# Side-chain replacements in a nanobody against a YhcH/YjgK/YiaL family protein

The target, a YhcH/YjgK/YiaL family protein from Bacteroidota, had the sequence: MILDSLRGFERYLNLHSKFEKVFSYIIKHNLHEMEPGEYPVVGKDIYFTIWEGEGKGIEIPKLEVHDTYIDIHILLEGSETIGIRDRSRCDGENISYDPEKDIAFLEEMPENFVSLAPDNLAVIFPHDAHAPLIGEGKIKKAVFKVKM

The starting binder was a 125-residue nanobody (VHH): EVQLVESGGGLVQAGGSLRLFCAASGFTFSIHTFAWLRQAPGKRREWVAYIKLDGSTKYADSVRDRFTISRDNAKNTVSLQMNSLKPEDTAIYFCAAIETERNSLGRLIIVQMHWGQGTQVTVSS

The site combined target strand residues, including S79, T81 and F113, with loops around I58–I60, E107–P110 and I134–G137. Both chains were numbered sequentially, without an antibody numbering scheme. All structures and binding outcomes were computational predictions, not measurements. Each step was compared with the parent sequence, the best design up to that point.

## R107N

Replacing R107 in CDR3 with asparagine left computed binding essentially unchanged, and the parent sequence was retained. The arginine had rested against target S79 and hydrogen-bonded to the backbone of E136 and K138. The variant could not be placed reliably, so contacts did not explain the result.

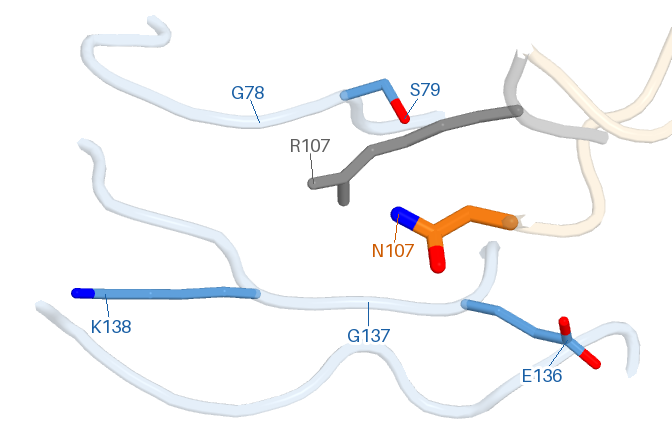
R107N near target S79, E136 and K138, with the old side chain gray, the new one orange and target residues blue. Throughout, dashed lines are the polar contacts of just the one model drawn; the text follows the consensus of the predictions, so the two can differ.

## M113A

Predicted affinity rose with M113A in CDR3, which was carried forward. Methionine had contacted target I60, M109 and F113, whereas alanine touched only F113. The smaller side chain may have let the binder settle more comfortably against this hydrophobic patch.

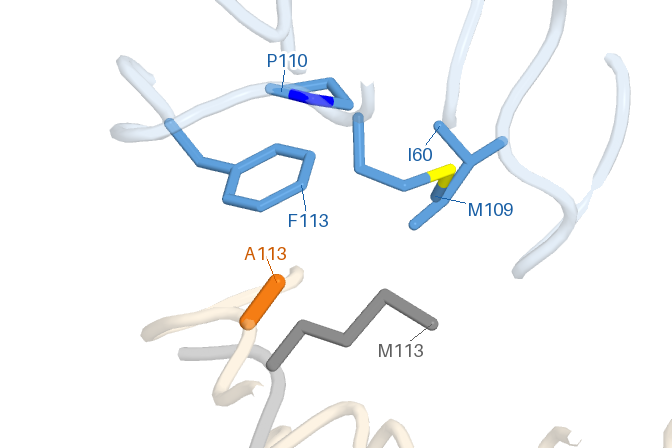
M113A beside target I60, M109, P110 and F113.

## K52W

The CDR2 replacement K52W made no appreciable difference in silico and was set aside. A salt bridge to target E59 gave way to packing against I58, perhaps an even trade.

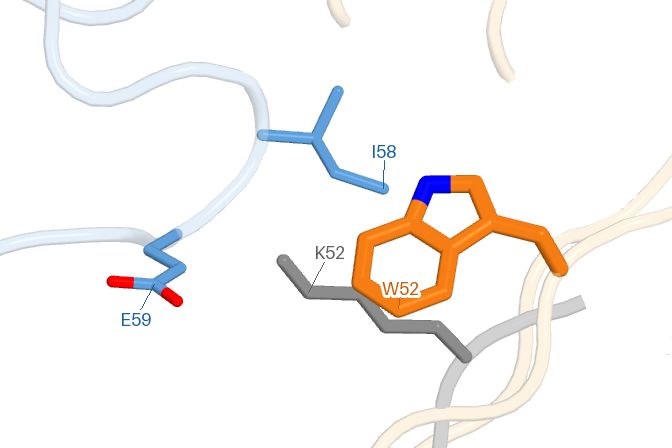
K52W with target I58 and E59.

## T100H

Computed binding went down with T100H in CDR3, so threonine stayed. It had lain against target I58, where a bulkier, polar ring may have fitted poorly, although the variant's binding geometry was uncertain.

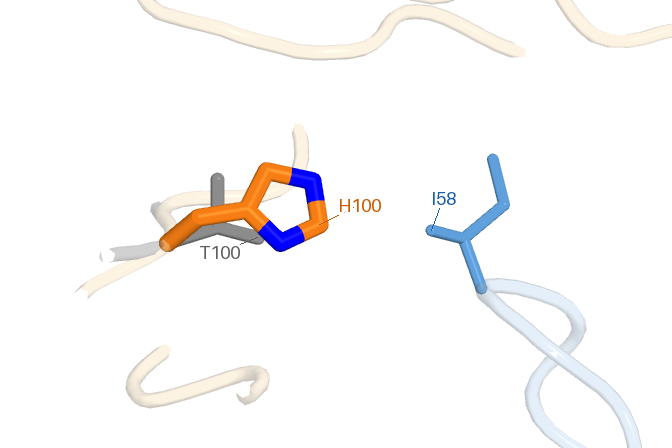
T100H next to target I58.

## Y50K

Y50K, in CDR2, probably underperformed the parent sequence in silico and was not adopted. Tyrosine had hydrogen-bonded to target E59, while lysine formed a salt bridge with it and contacted I58. These apparently favorable contacts did not account for the likely decline.

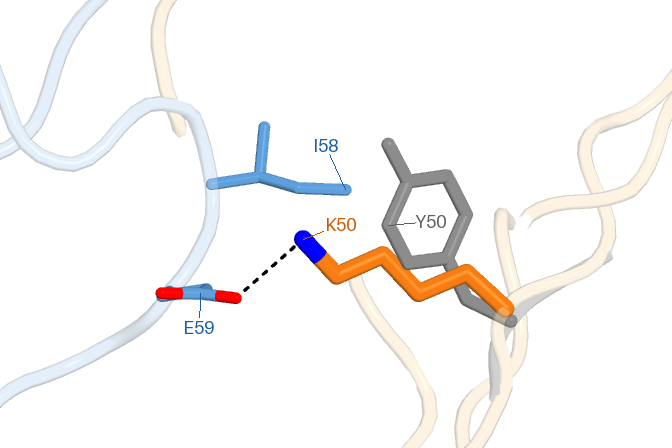
Y50K near target I58 and E59, with the old binder superimposed on the new pose.

## T33D

Predicted affinity held steady after T33D in CDR1, and the parent sequence remained. Threonine had only grazed target I58, and aspartate made no lasting contact, suggesting a peripheral position. Elsewhere, binder W115 gained a hydrogen bond to the backbone of target P110, without net benefit.

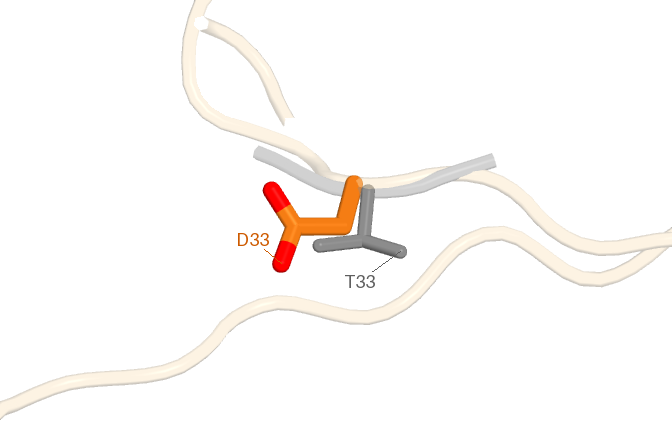
T33D, with the old binder superimposed on the new pose and no target residue near enough to draw.

## A113W

Tryptophan in place of CDR3 residue A113 lowered predicted affinity and was discarded. Alanine had sat against target F113, but the variant found no well-defined placement. As with methionine, the likely difficulty was too much bulk for the available space.

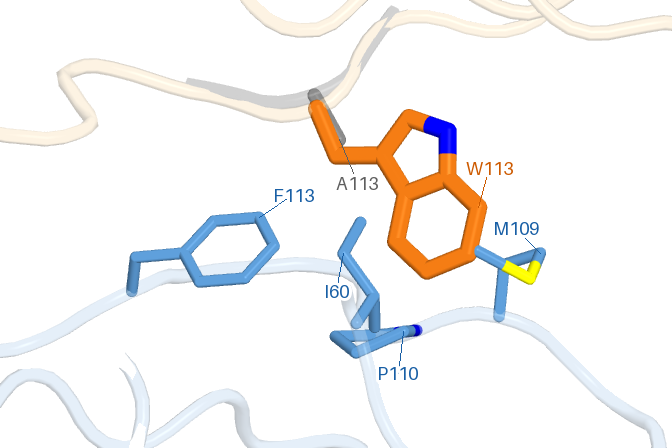
A113W overlaid on the earlier design's pose, among target I60, M109, P110 and F113.

## N103L

The CDR3 variant N103L underperformed in silico, and asparagine was kept. Its amide had hydrogen-bonded to target S79, which a leucine side chain cannot do. Losing that bond plausibly contributed, though the new complex was too uncertain to interpret.

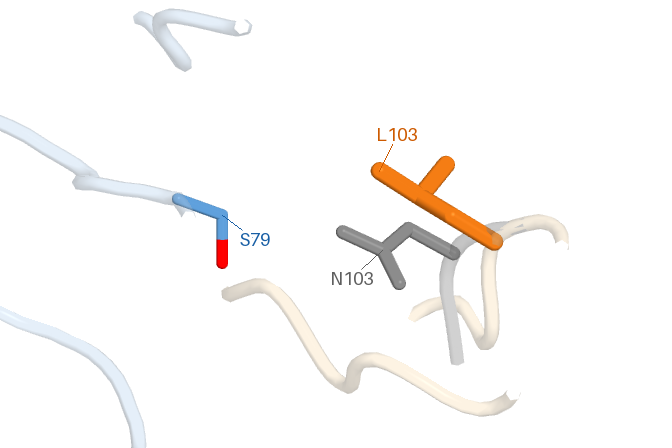
N103L beside target S79.

## T100F

With T100F, predicted affinity fell sharply, and the replacement was dropped. No dependable structure showed what became of threonine's contact with target I58. Since both histidine and the nonpolar phenylalanine fared poorly at this CDR3 position, size seemed a likelier cause than polarity.

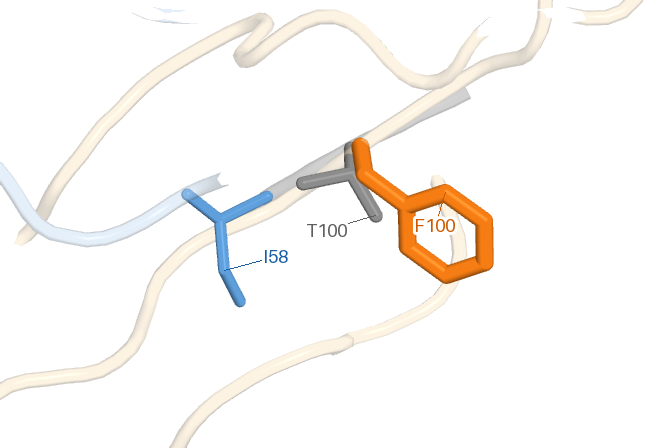
T100F next to target I58.

## L108R

Computed binding went down steeply with L108R in CDR3, which was rejected. Leucine had packed against target I58 and E136, with a backbone hydrogen bond to the latter. Arginine yielded no convincing arrangement despite the nearby glutamate, suggesting that fit mattered more here than complementary charge.

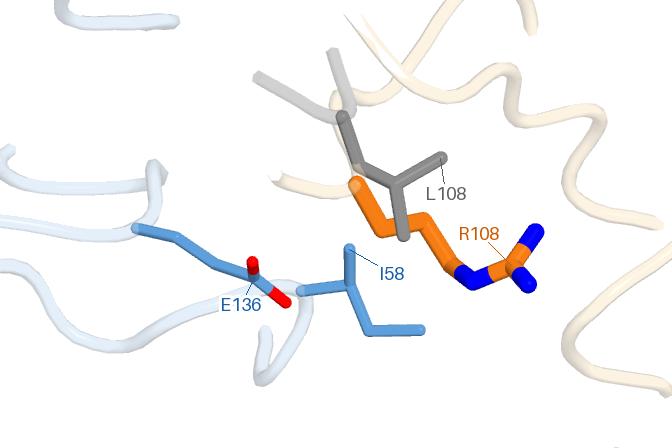
L108R with target I58 and E136.

## R107N on the M113A background

Tried on the parent sequence containing A113, R107N raised predicted affinity and was carried forward. Arginine had contacted target E136 and G137 and hydrogen-bonded to the backbone of E136 and K138. Asparagine instead bonded to S79, while binder L108 gained a backbone-to-backbone hydrogen bond with target E136. The shorter residue may have helped the two main chains align. Its earlier neutral result suggested that the benefit depended on M113A.

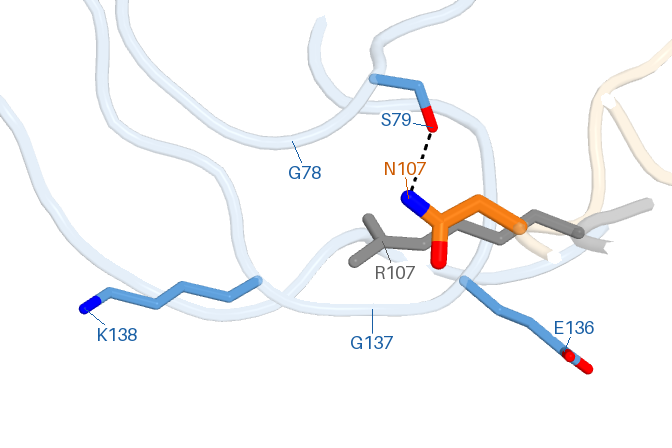
R107N among target G78, S79, E136, G137 and K138.

## I110S

I110S, in CDR3, underperformed by a wide margin in silico and was not kept. Isoleucine had nestled among target I58, I60, F113 and I134, with a backbone hydrogen bond to T81. The variant had no reliable docking position, presumably because small, polar serine could not cover this hydrophobic cluster.

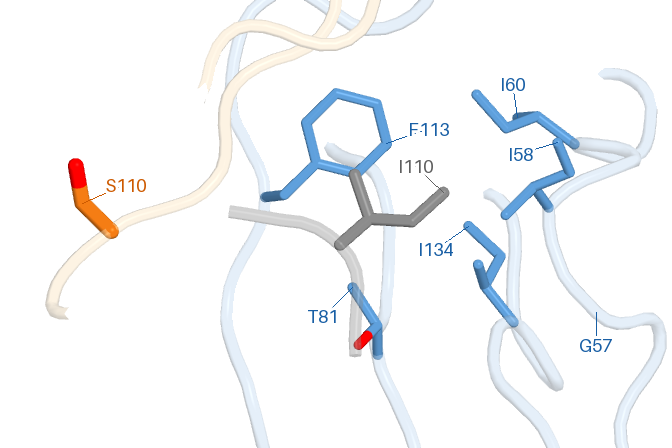
I110S overlaid on the earlier design's pose, near target I58, I60, T81, F113 and I134.

## L108Y

Predicted affinity fell with L108Y, so leucine remained in CDR3. Its packing and main-chain hydrogen bond with target E136 gave way to glancing contacts between tyrosine and target G135 and E136. Like arginine, tyrosine may have been too large to sit closely against this loop.

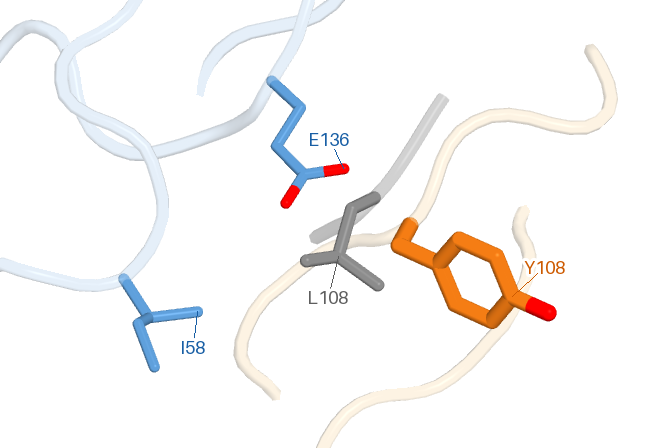
L108Y with target I58 and E136.

## R102S

The CDR3 replacement R102S brought a large drop in computed binding and was discarded. Arginine had formed a salt bridge with target E136, which short, uncharged serine could not reproduce. That loss was the likely cause, although the variant's placement was unresolved.

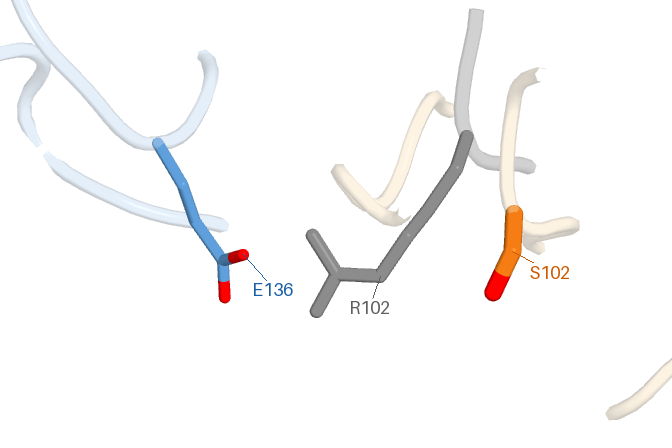
R102S beside target E136.

## I110V

I110V outperformed the parent sequence in silico and was adopted. Valine gave up the contact with target I60 but preserved packing against I58, F113 and I134 and the backbone hydrogen bond to T81. Taken with the serine result, this suggested that the position needed a hydrophobic side chain but fitted better with one carbon fewer than isoleucine.

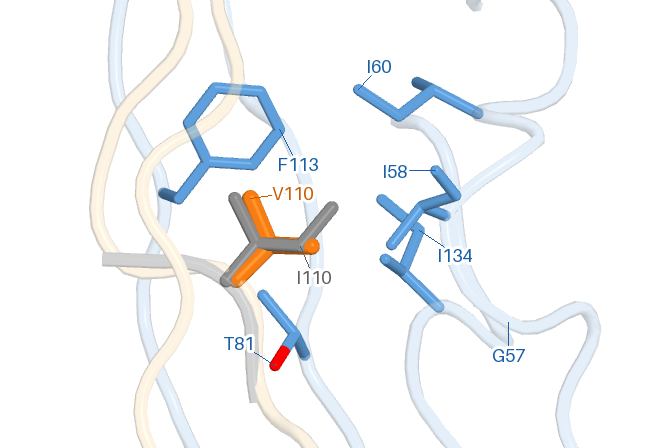
I110V among target I58, I60, T81, F113 and I134.

## A113M

Computed binding went down when A113M restored the original CDR3 residue, and alanine was retained. Methionine again reached target I60 and M109 as well as F113. In the binder framework, R44 gained contact with target K62, while W115 lost contact with target I60. The longer side chain may therefore have disturbed neighboring packing.

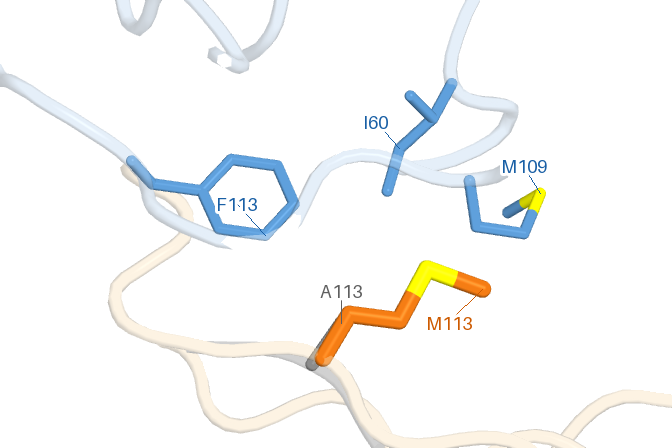
A113M beside target I60, M109 and F113.

## M113A/R107N/I110V

The best design overall carried M113A/R107N/I110V: EVQLVESGGGLVQAGGSLRLFCAASGFTFSIHTFAWLRQAPGKRREWVAYIKLDGSTKYADSVRDRFTISRDNAKNTVSLQMNSLKPEDTAIYFCAAIETERNSLGNLIVVQAHWGQGTQVTVSS

It far outperformed the starting nanobody in silico, and its interface was predicted with moderate confidence.

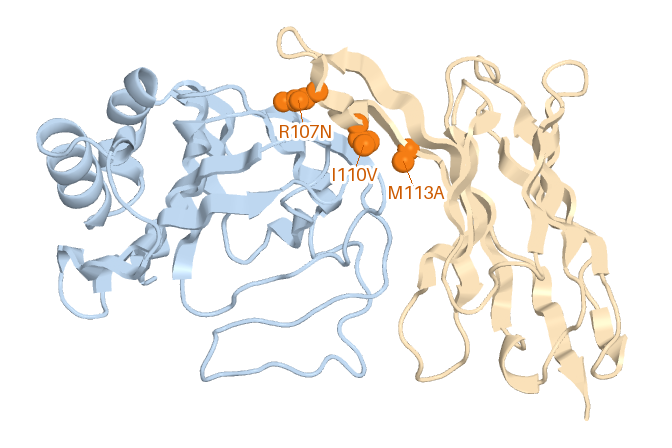
The final complex, with the target pale blue, the binder pale orange and the M113A/R107N/I110V side chains as orange spheres.

The predictions favored an interface carried mainly by CDR3, with compact nonpolar side chains facing the target's hydrophobic patch: valine at binder position 110 against I58, F113 and I134, and alanine at 113 against F113. They also favored asparagines at 103 and 107 to hydrogen-bond with target S79, arginine at 102 to pair with target E136, and leucine at 108 to lie against that residue and bond to its backbone.

Outside CDR3, binder W47, Y50 and K58 met the target's I58–I60 loop, while binder W115 contacted target I60, M109 and P110. Of these binder residues only Y50 was varied, and tyrosine was probably preferable to lysine. The replacements tried at 33 and 52 made little difference.

The predictions disfavored aromatic rings at binder position 100, larger residues at 108 and 113, serine at 110, and loss of the polar partners at 102 and 103. On this surface, a side chain that fitted appeared more valuable than one that touched more of the target.